# Editing a minibinder against acylphosphatase

The target was acylphosphatase from the Terrabacteria group.

Target sequence: MTEKRMRIIIEGRFQGMNFRYHTQQQAKKFGIGGFIRTLSDGRIEIDMQGTDEQIEQMLKWCQEEPHSSNIKTILYRYDEPTERYSDFKVR

Starting binder: QPDPSTIRAIVEFLLESGGEIETSSKFLKPYLGDAYNPEEAGVPLEIRVTEAEMAEFRRLLAAGDFDALERGLRRAILRSAREARAQ

Predicted structure:
Amino acid sequence: MTEKRMRIIIEGRFQGMNFRYHTQQQAKKFGIGGFIRTLSDGRIEIDMQGTDEQIEQMLKWCQEEPHSSNIKTILYRYDEPTERYSDFKVR
Amino acid sequence: QPDPSTIRAIVEFLLESGGEIETSSKFLKPYLGDAYNPEEAGVPLEIRVTEAEMAEFRRLLAAGDFDALERGLRRAILRSAREARAQ
Repeated sequence: MTEKRMRIIIEGRFQGMNFRYHTQQQAKKFGIGGFIRTLSDGRIEIDMQGTDEQIEQMLKWCQEEPHSSNIKTILYRYDEPTERYSDFKVR
Repeated sequence: QPDPSTIRAIVEFLLESGGEIETSSKFLKPYLGDAYNPEEAGVPLEIRVTEAEMAEFRRLLAAGDFDALERGLRRAILRSAREARAQ
């Protein structure tokens, strides 16, 4: 199985735990491992690992309404897989 | 003028990512200006910077010179857009 890793940085206006909790639920639904957290400057970081299809589904979900209206900027990059994530956590 | 927080976010992620990141061109409209093409808004744009540009970005971040950061970032974004369209 070939897993890929994507790191996403989102700048925007989100309700604190609401967006991160919904992201966690959606990641579990798609079967993606990783985490979501709020950085010290208020940006959101997502680090996720899964198949190409799982990652694209998650990236698309992040940018769909109702989330899209809250996004000021979303940046992402594929990266080398790291430790295998067993779940998707809110940090 | 682009928001300093957005300039910092893009530059910091570029540096953390080794000089290559992706985004939608709609989020880069302030940098693209007349080069912005709304028909490309949903197409990912890869932004690439050189090692020399990354070194300059690190220095400018440390100095807090957001005007120079914006100018450097705009040059890199415009170059990346031209290269993508030449493909």

All structures were generated by a model, and the effects on binding were predicted from those interfaces rather than measured.

## Round 1: E16W

E16W, in the binder's first helix, came out behind the starting design in the prediction. Glu16 had formed a salt bridge with target Arg7. Tryptophan lay against that arginine without offering an opposite charge, and binder Phe13 lost its packing with target Arg7 and Arg77. Either loss could have contributed. The starting design remained the reference, the best design so far and the basis for the next edit.

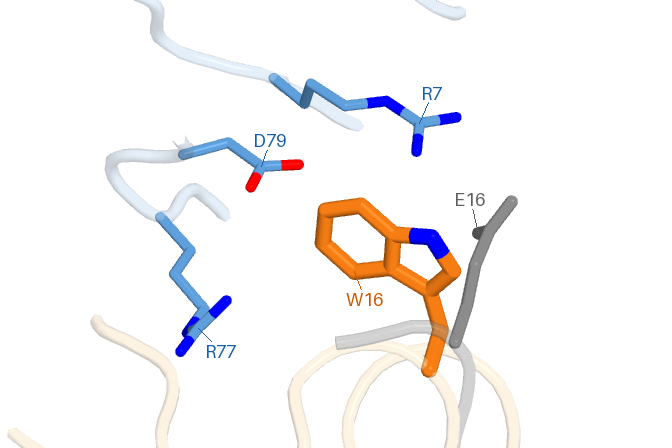
E16W is shown with target Arg7, Arg77 and Asp79, with the old side chain gray, the new one orange and the target's residues blue. Throughout, dashed lines are the polar contacts of just the one model drawn; the description keeps to bonds found in a majority of the models.

## Round 2: T6D

T6D, near the start of the same helix, greatly reduced predicted binding and was dropped. Thr6 had hydrogen-bonded to target Glu11. Aspartate gained a salt bridge with target Lys72 but brought a negative charge close to Glu11, which also lost its hydrogen bond from binder Ser5. The new charge pair apparently could not make up for the repulsion and the missing bonds.

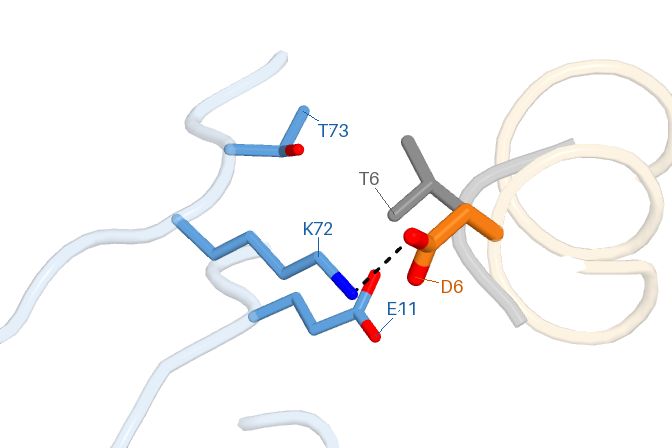
T6D is shown with target Glu11, Lys72 and Thr73.

## Round 3: S17D

S17D, toward the other end of the first helix, was predicted to be very harmful and was discarded. Ser17 had rested against target Arg77 and made a backbone hydrogen bond with it. An aspartate beside an arginine might seem attractive, but the edited binder could not be placed reliably on the target, leaving no contacts to explain the result.

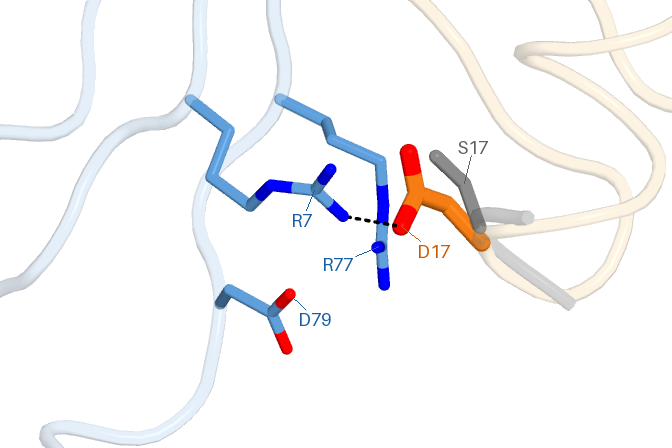
S17D appears with target Arg7, Arg77 and Asp79.

## Round 4: F13L

With F13L, also in the first helix, the design came out far behind in the prediction. Phe13 had spanned target Arg7, Ile9, Leu75, Tyr76 and Arg77, all on strands. The leucine variant yielded no dependable model of the complex. Leucine is hydrophobic too, but it may have been too small to replace the broad ring, which was retained.

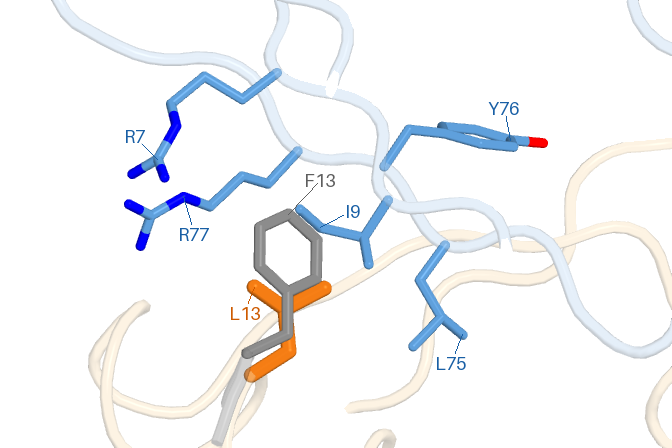
F13L is shown among target Arg7, Ile9, Leu75, Tyr76 and Arg77.

## Round 5: F13D

Predicted binding fell sharply with F13D, and the reference stood. Again, the binder's position on the target was uncertain. Although the target patch included arginines, aspartate removed the ring and would probably have set a charge against nonpolar Ile9 and Leu75.

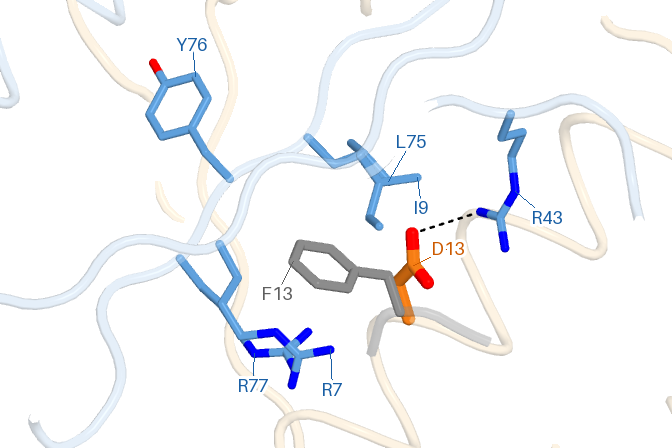
F13D is shown among target Arg7, Ile9, Arg43, Leu75, Tyr76 and Arg77.

## Round 6: F13W

F13W finished far behind the reference in the prediction. Tryptophan still reached target Arg7, Ile9, Leu75 and Arg77, but no longer Tyr76. Taken with the leucine and aspartate results, this suggested that the site depended on phenylalanine's particular size and shape. Phe13 stayed in the binder.

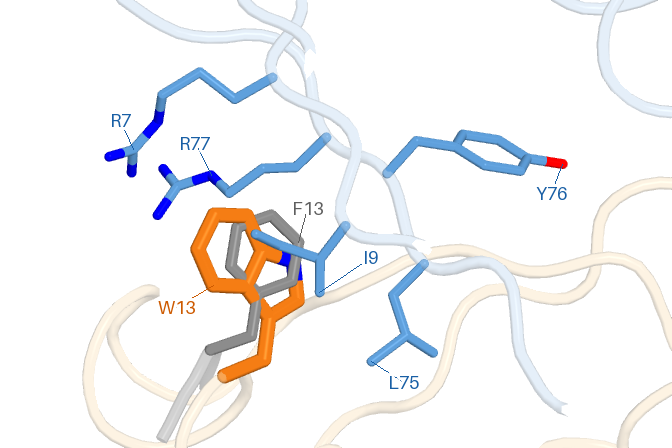
F13W appears with target Arg7, Ile9, Leu75, Tyr76 and Arg77.

## Round 7: F27Y

F27Y, in the binder's second helix, improved predicted binding and gave a new reference. Tyrosine lay along target Ile71, Lys72, Thr73 and Ile74, just as phenylalanine had. Its hydroxyl makes the tip of the ring more polar, which might suit a partly exposed site, but the unchanged contacts did not explain the gain.

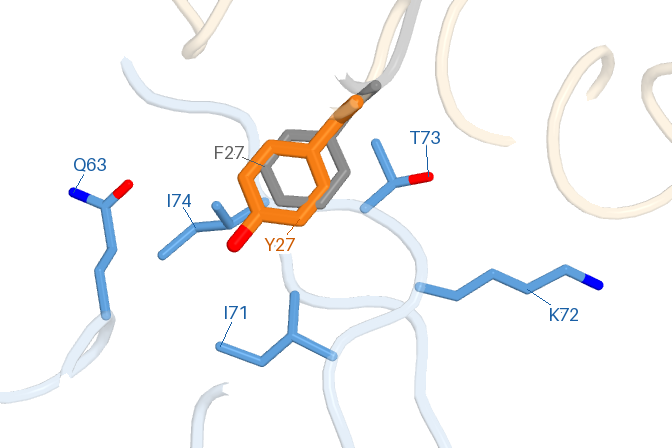
F27Y is shown with target Gln63 and Ile71 through Ile74.

## Round 8: A9V

A9V, in the first helix, came out ahead in the prediction. In the reference, Ala9 only grazed target Glu11, Arg43 and Leu75, whereas valine packed against Glu11 and Arg43. Charged residues have hydrocarbon stems, and valine's extra methyl groups plausibly filled space beside them. The reference now carried both F27Y and A9V.

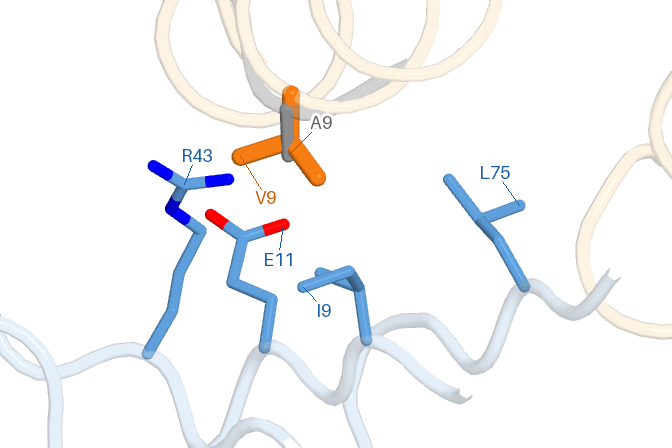
A9V is shown with target Ile9, Glu11, Arg43 and Leu75.

## Round 9: E20V

E20V, on the binder's first strand, left predicted binding essentially unchanged and was not adopted. Glutamate and valine each made only glancing contact with target Arg77. Removing the negative charge cost little, so attraction to that arginine probably mattered little here.

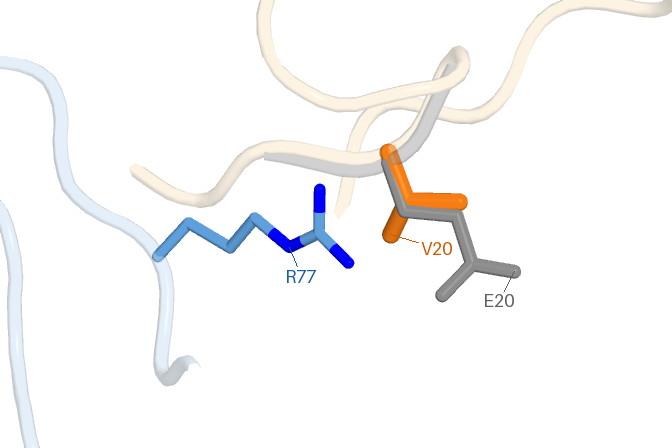
E20V appears with target Arg77.

## Round 10: S5E

S5E, early in the first helix, was predicted to be harmless but offered no clear gain, so serine stayed. Ser5 had hydrogen-bonded to target Glu11 and Lys72. Glutamate lost both bonds and sat near the like-charged Glu11, as binder Asp3 now did too. These seemingly unfavorable changes did not explain the neutral outcome.

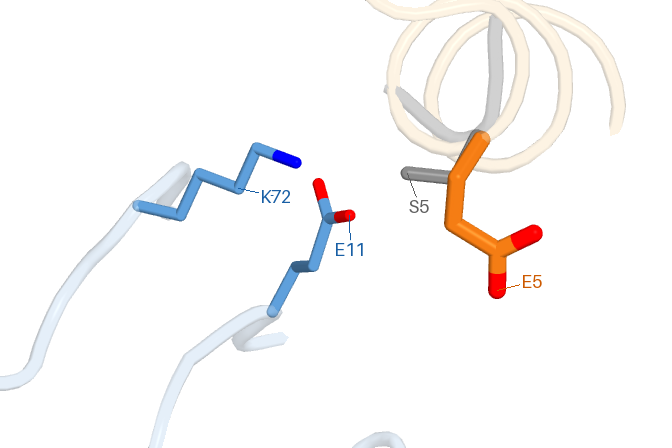
S5E is shown with target Glu11 and Lys72.

## Round 11: T6K

T6K strongly reduced predicted binding and was rejected. Lysine might have paired with target Glu11, but it settled against target Thr73 instead, giving up threonine's hydrogen bond. Target Lys72 also lost its salt bridge with binder Asp3 and its hydrogen bond with binder Ser5. Since either charge at binder position 6 disturbed nearby contacts, small, neutral threonine seemed to help organize this polar cluster.

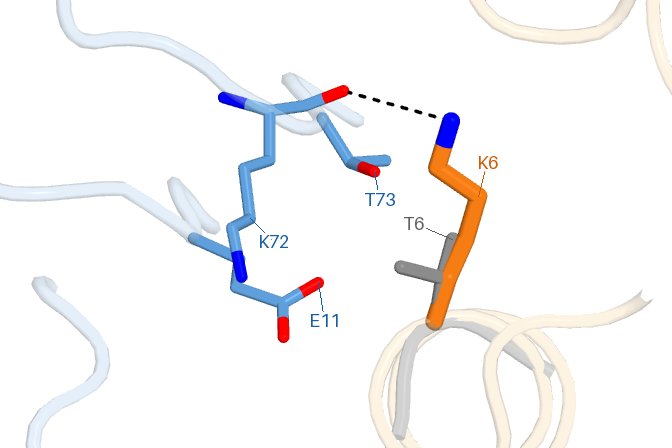
T6K appears with target Glu11, Lys72 and Thr73.

## Round 12: D3E

D3E, in the binder's opening loop, came out about level in the prediction and was not kept. The longer acid preserved the salt bridge with target Lys72, although it no longer packed against the lysine, and binder Ser5 lost its hydrogen bond there. Keeping the charge pair may have been enough.

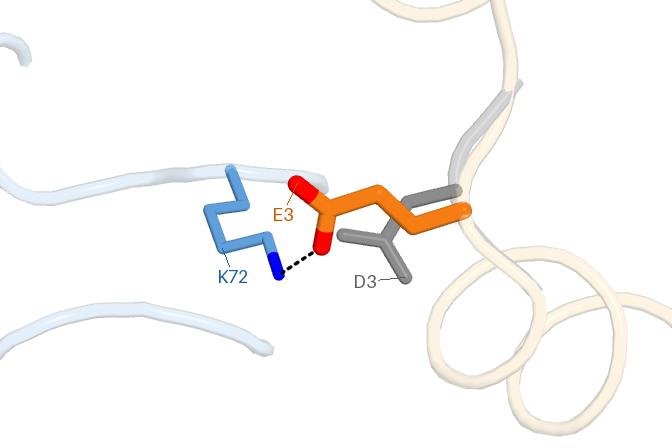
D3E is shown with target Lys72.

## Round 13: Y27L

Y27L, in the second helix, was predicted to be very harmful. Where tyrosine had covered the target from Ile71 through Ile74, leucine packed only against Thr73. A branched hydrophobic side chain apparently lacked the reach of the flat ring, and the reference kept Tyr27.

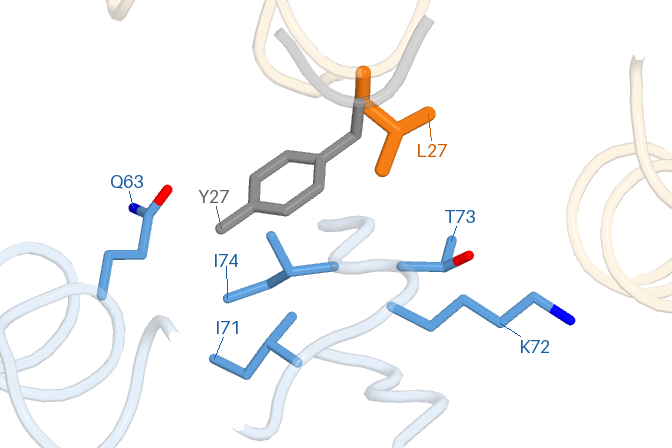
Y27L is shown with target Gln63 and Ile71 through Ile74.

## Round 14: Y27H

Predicted binding was reduced by Y27H, which was set aside. Histidine kept packing against target Thr73 and Ile74 and hydrogen-bonded to the backbone of Lys72, but lost the packing with Ile71 and Lys72. Its ring and new bond may explain why the setback was smaller than with leucine.

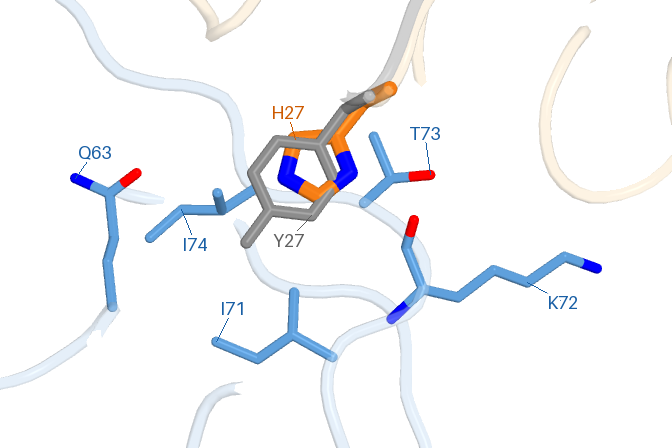
Y27H appears with target Gln63 and Ile71 through Ile74.

## Round 15: E20G

E20G made no appreciable difference to predicted binding, and the reference was retained. Glu20 had merely brushed target Arg77, while glycine made a backbone hydrogen bond to it. That the whole side chain could go was further evidence that it contributed little.

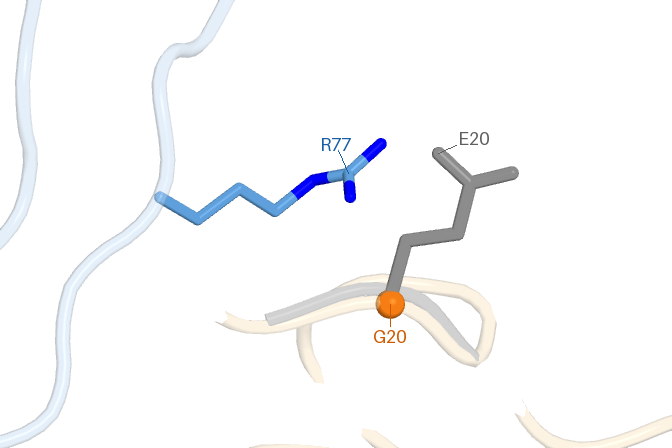
E20G is shown with target Arg77.

## Round 16: Y27E

Y27E put the design far behind in the prediction and was dropped. Of tyrosine's packing partners, glutamate kept only target Ile74, and binder Asp3 also stopped packing against target Lys72. As with leucine and histidine, poorer coverage of this stretch was the likely cost.

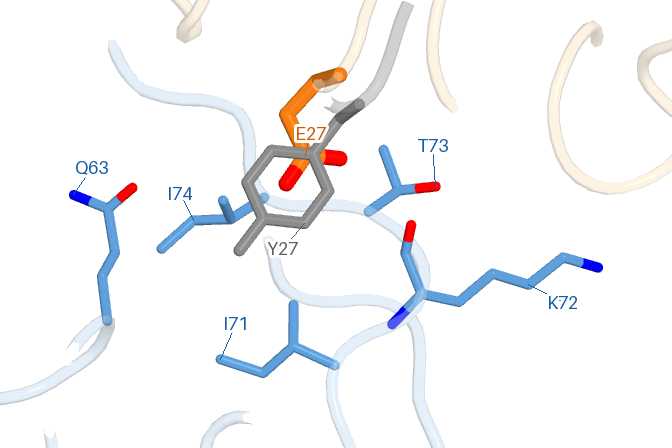
Y27E is shown with target Gln63 and Ile71 through Ile74.

## Round 17: E20K

With E20K, predicted binding was about unchanged, and the edit was not carried forward. Lysine, like glutamate, hardly met target Arg77, while binder Ser17 exchanged its backbone hydrogen bond to that arginine for a side-chain one. Even charge reversal was tolerated, as would be expected at the margin of an interface.

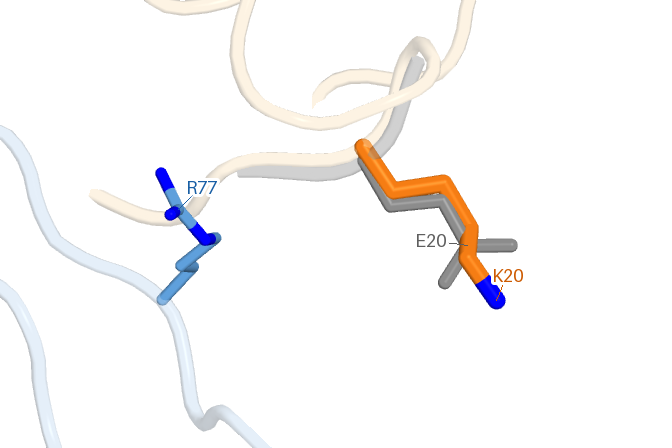
E20K appears with target Arg77.

## Round 18: E12P

E12P, within the first helix, greatly reduced predicted binding and was discarded. In the reference, Glu12 touched target Arg43 only lightly, and proline made no consistent contact. So small a loss hardly accounted for the result. Proline lacks the backbone amide hydrogen that a helix uses, so it more likely distorted the helix beside binder Phe13.

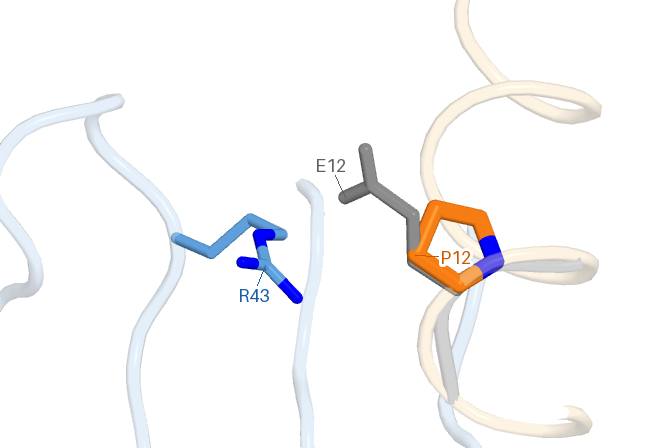
E12P is shown with target Arg43.

## The final design

The best design combined A9V and F27Y. It came out far ahead of the starting design in the prediction, and its interface was modelled with confidence.

Final binder: QPDPSTIRVIVEFLLESGGEIETSSKYLKPYLGDAYNPEEAGVPLEIRVTEAEMAEFRRLLAAGDFDALERGLRRAILRSAREARAQ

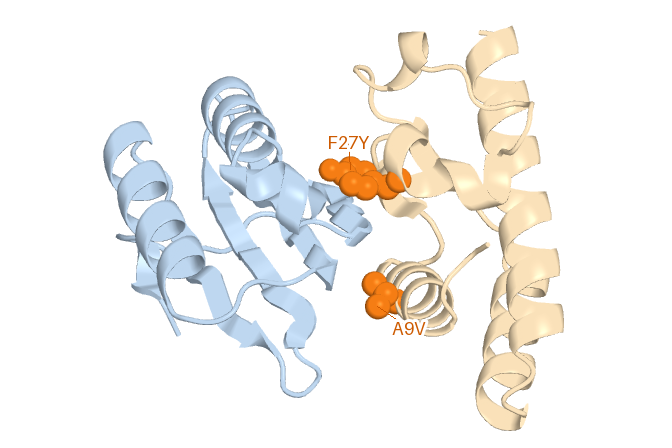
The final complex shows the target in pale blue and the binder in pale orange, with the changed side chains, Val9 and Tyr27, as orange spheres.

## What this target wants from a binder

The predictions favored two aromatic anchors on the binder. Position 13 called for phenylalanine, spread over the target's strands around Ile9 and Leu75. Position 27 did best with tyrosine, followed by phenylalanine, along target Ile71 through Ile74. At binder position 9, valine was preferred to alanine against target Glu11 and Arg43.

Among the polar contacts, the predictions favored neutral binder Thr6, hydrogen-bonded to target Glu11, and accepted either acid at binder position 3 opposite target Lys72. In the final model, binder Glu22 and Thr23 also bonded to the backbone of target Tyr76 and Ile74, respectively, and binder Ile10 and Ile21 packed against target Leu75. These binder positions were never edited, so their preferences remained untested.

Binder position 20 tolerated varied side chains, and position 5 accepted glutamate. The predictions argued against a charge at binder position 6, aspartate at 17, tryptophan at 16, proline within the first helix, a smaller or larger replacement for Phe13, and anything at 27 that covered less of the target than tyrosine did.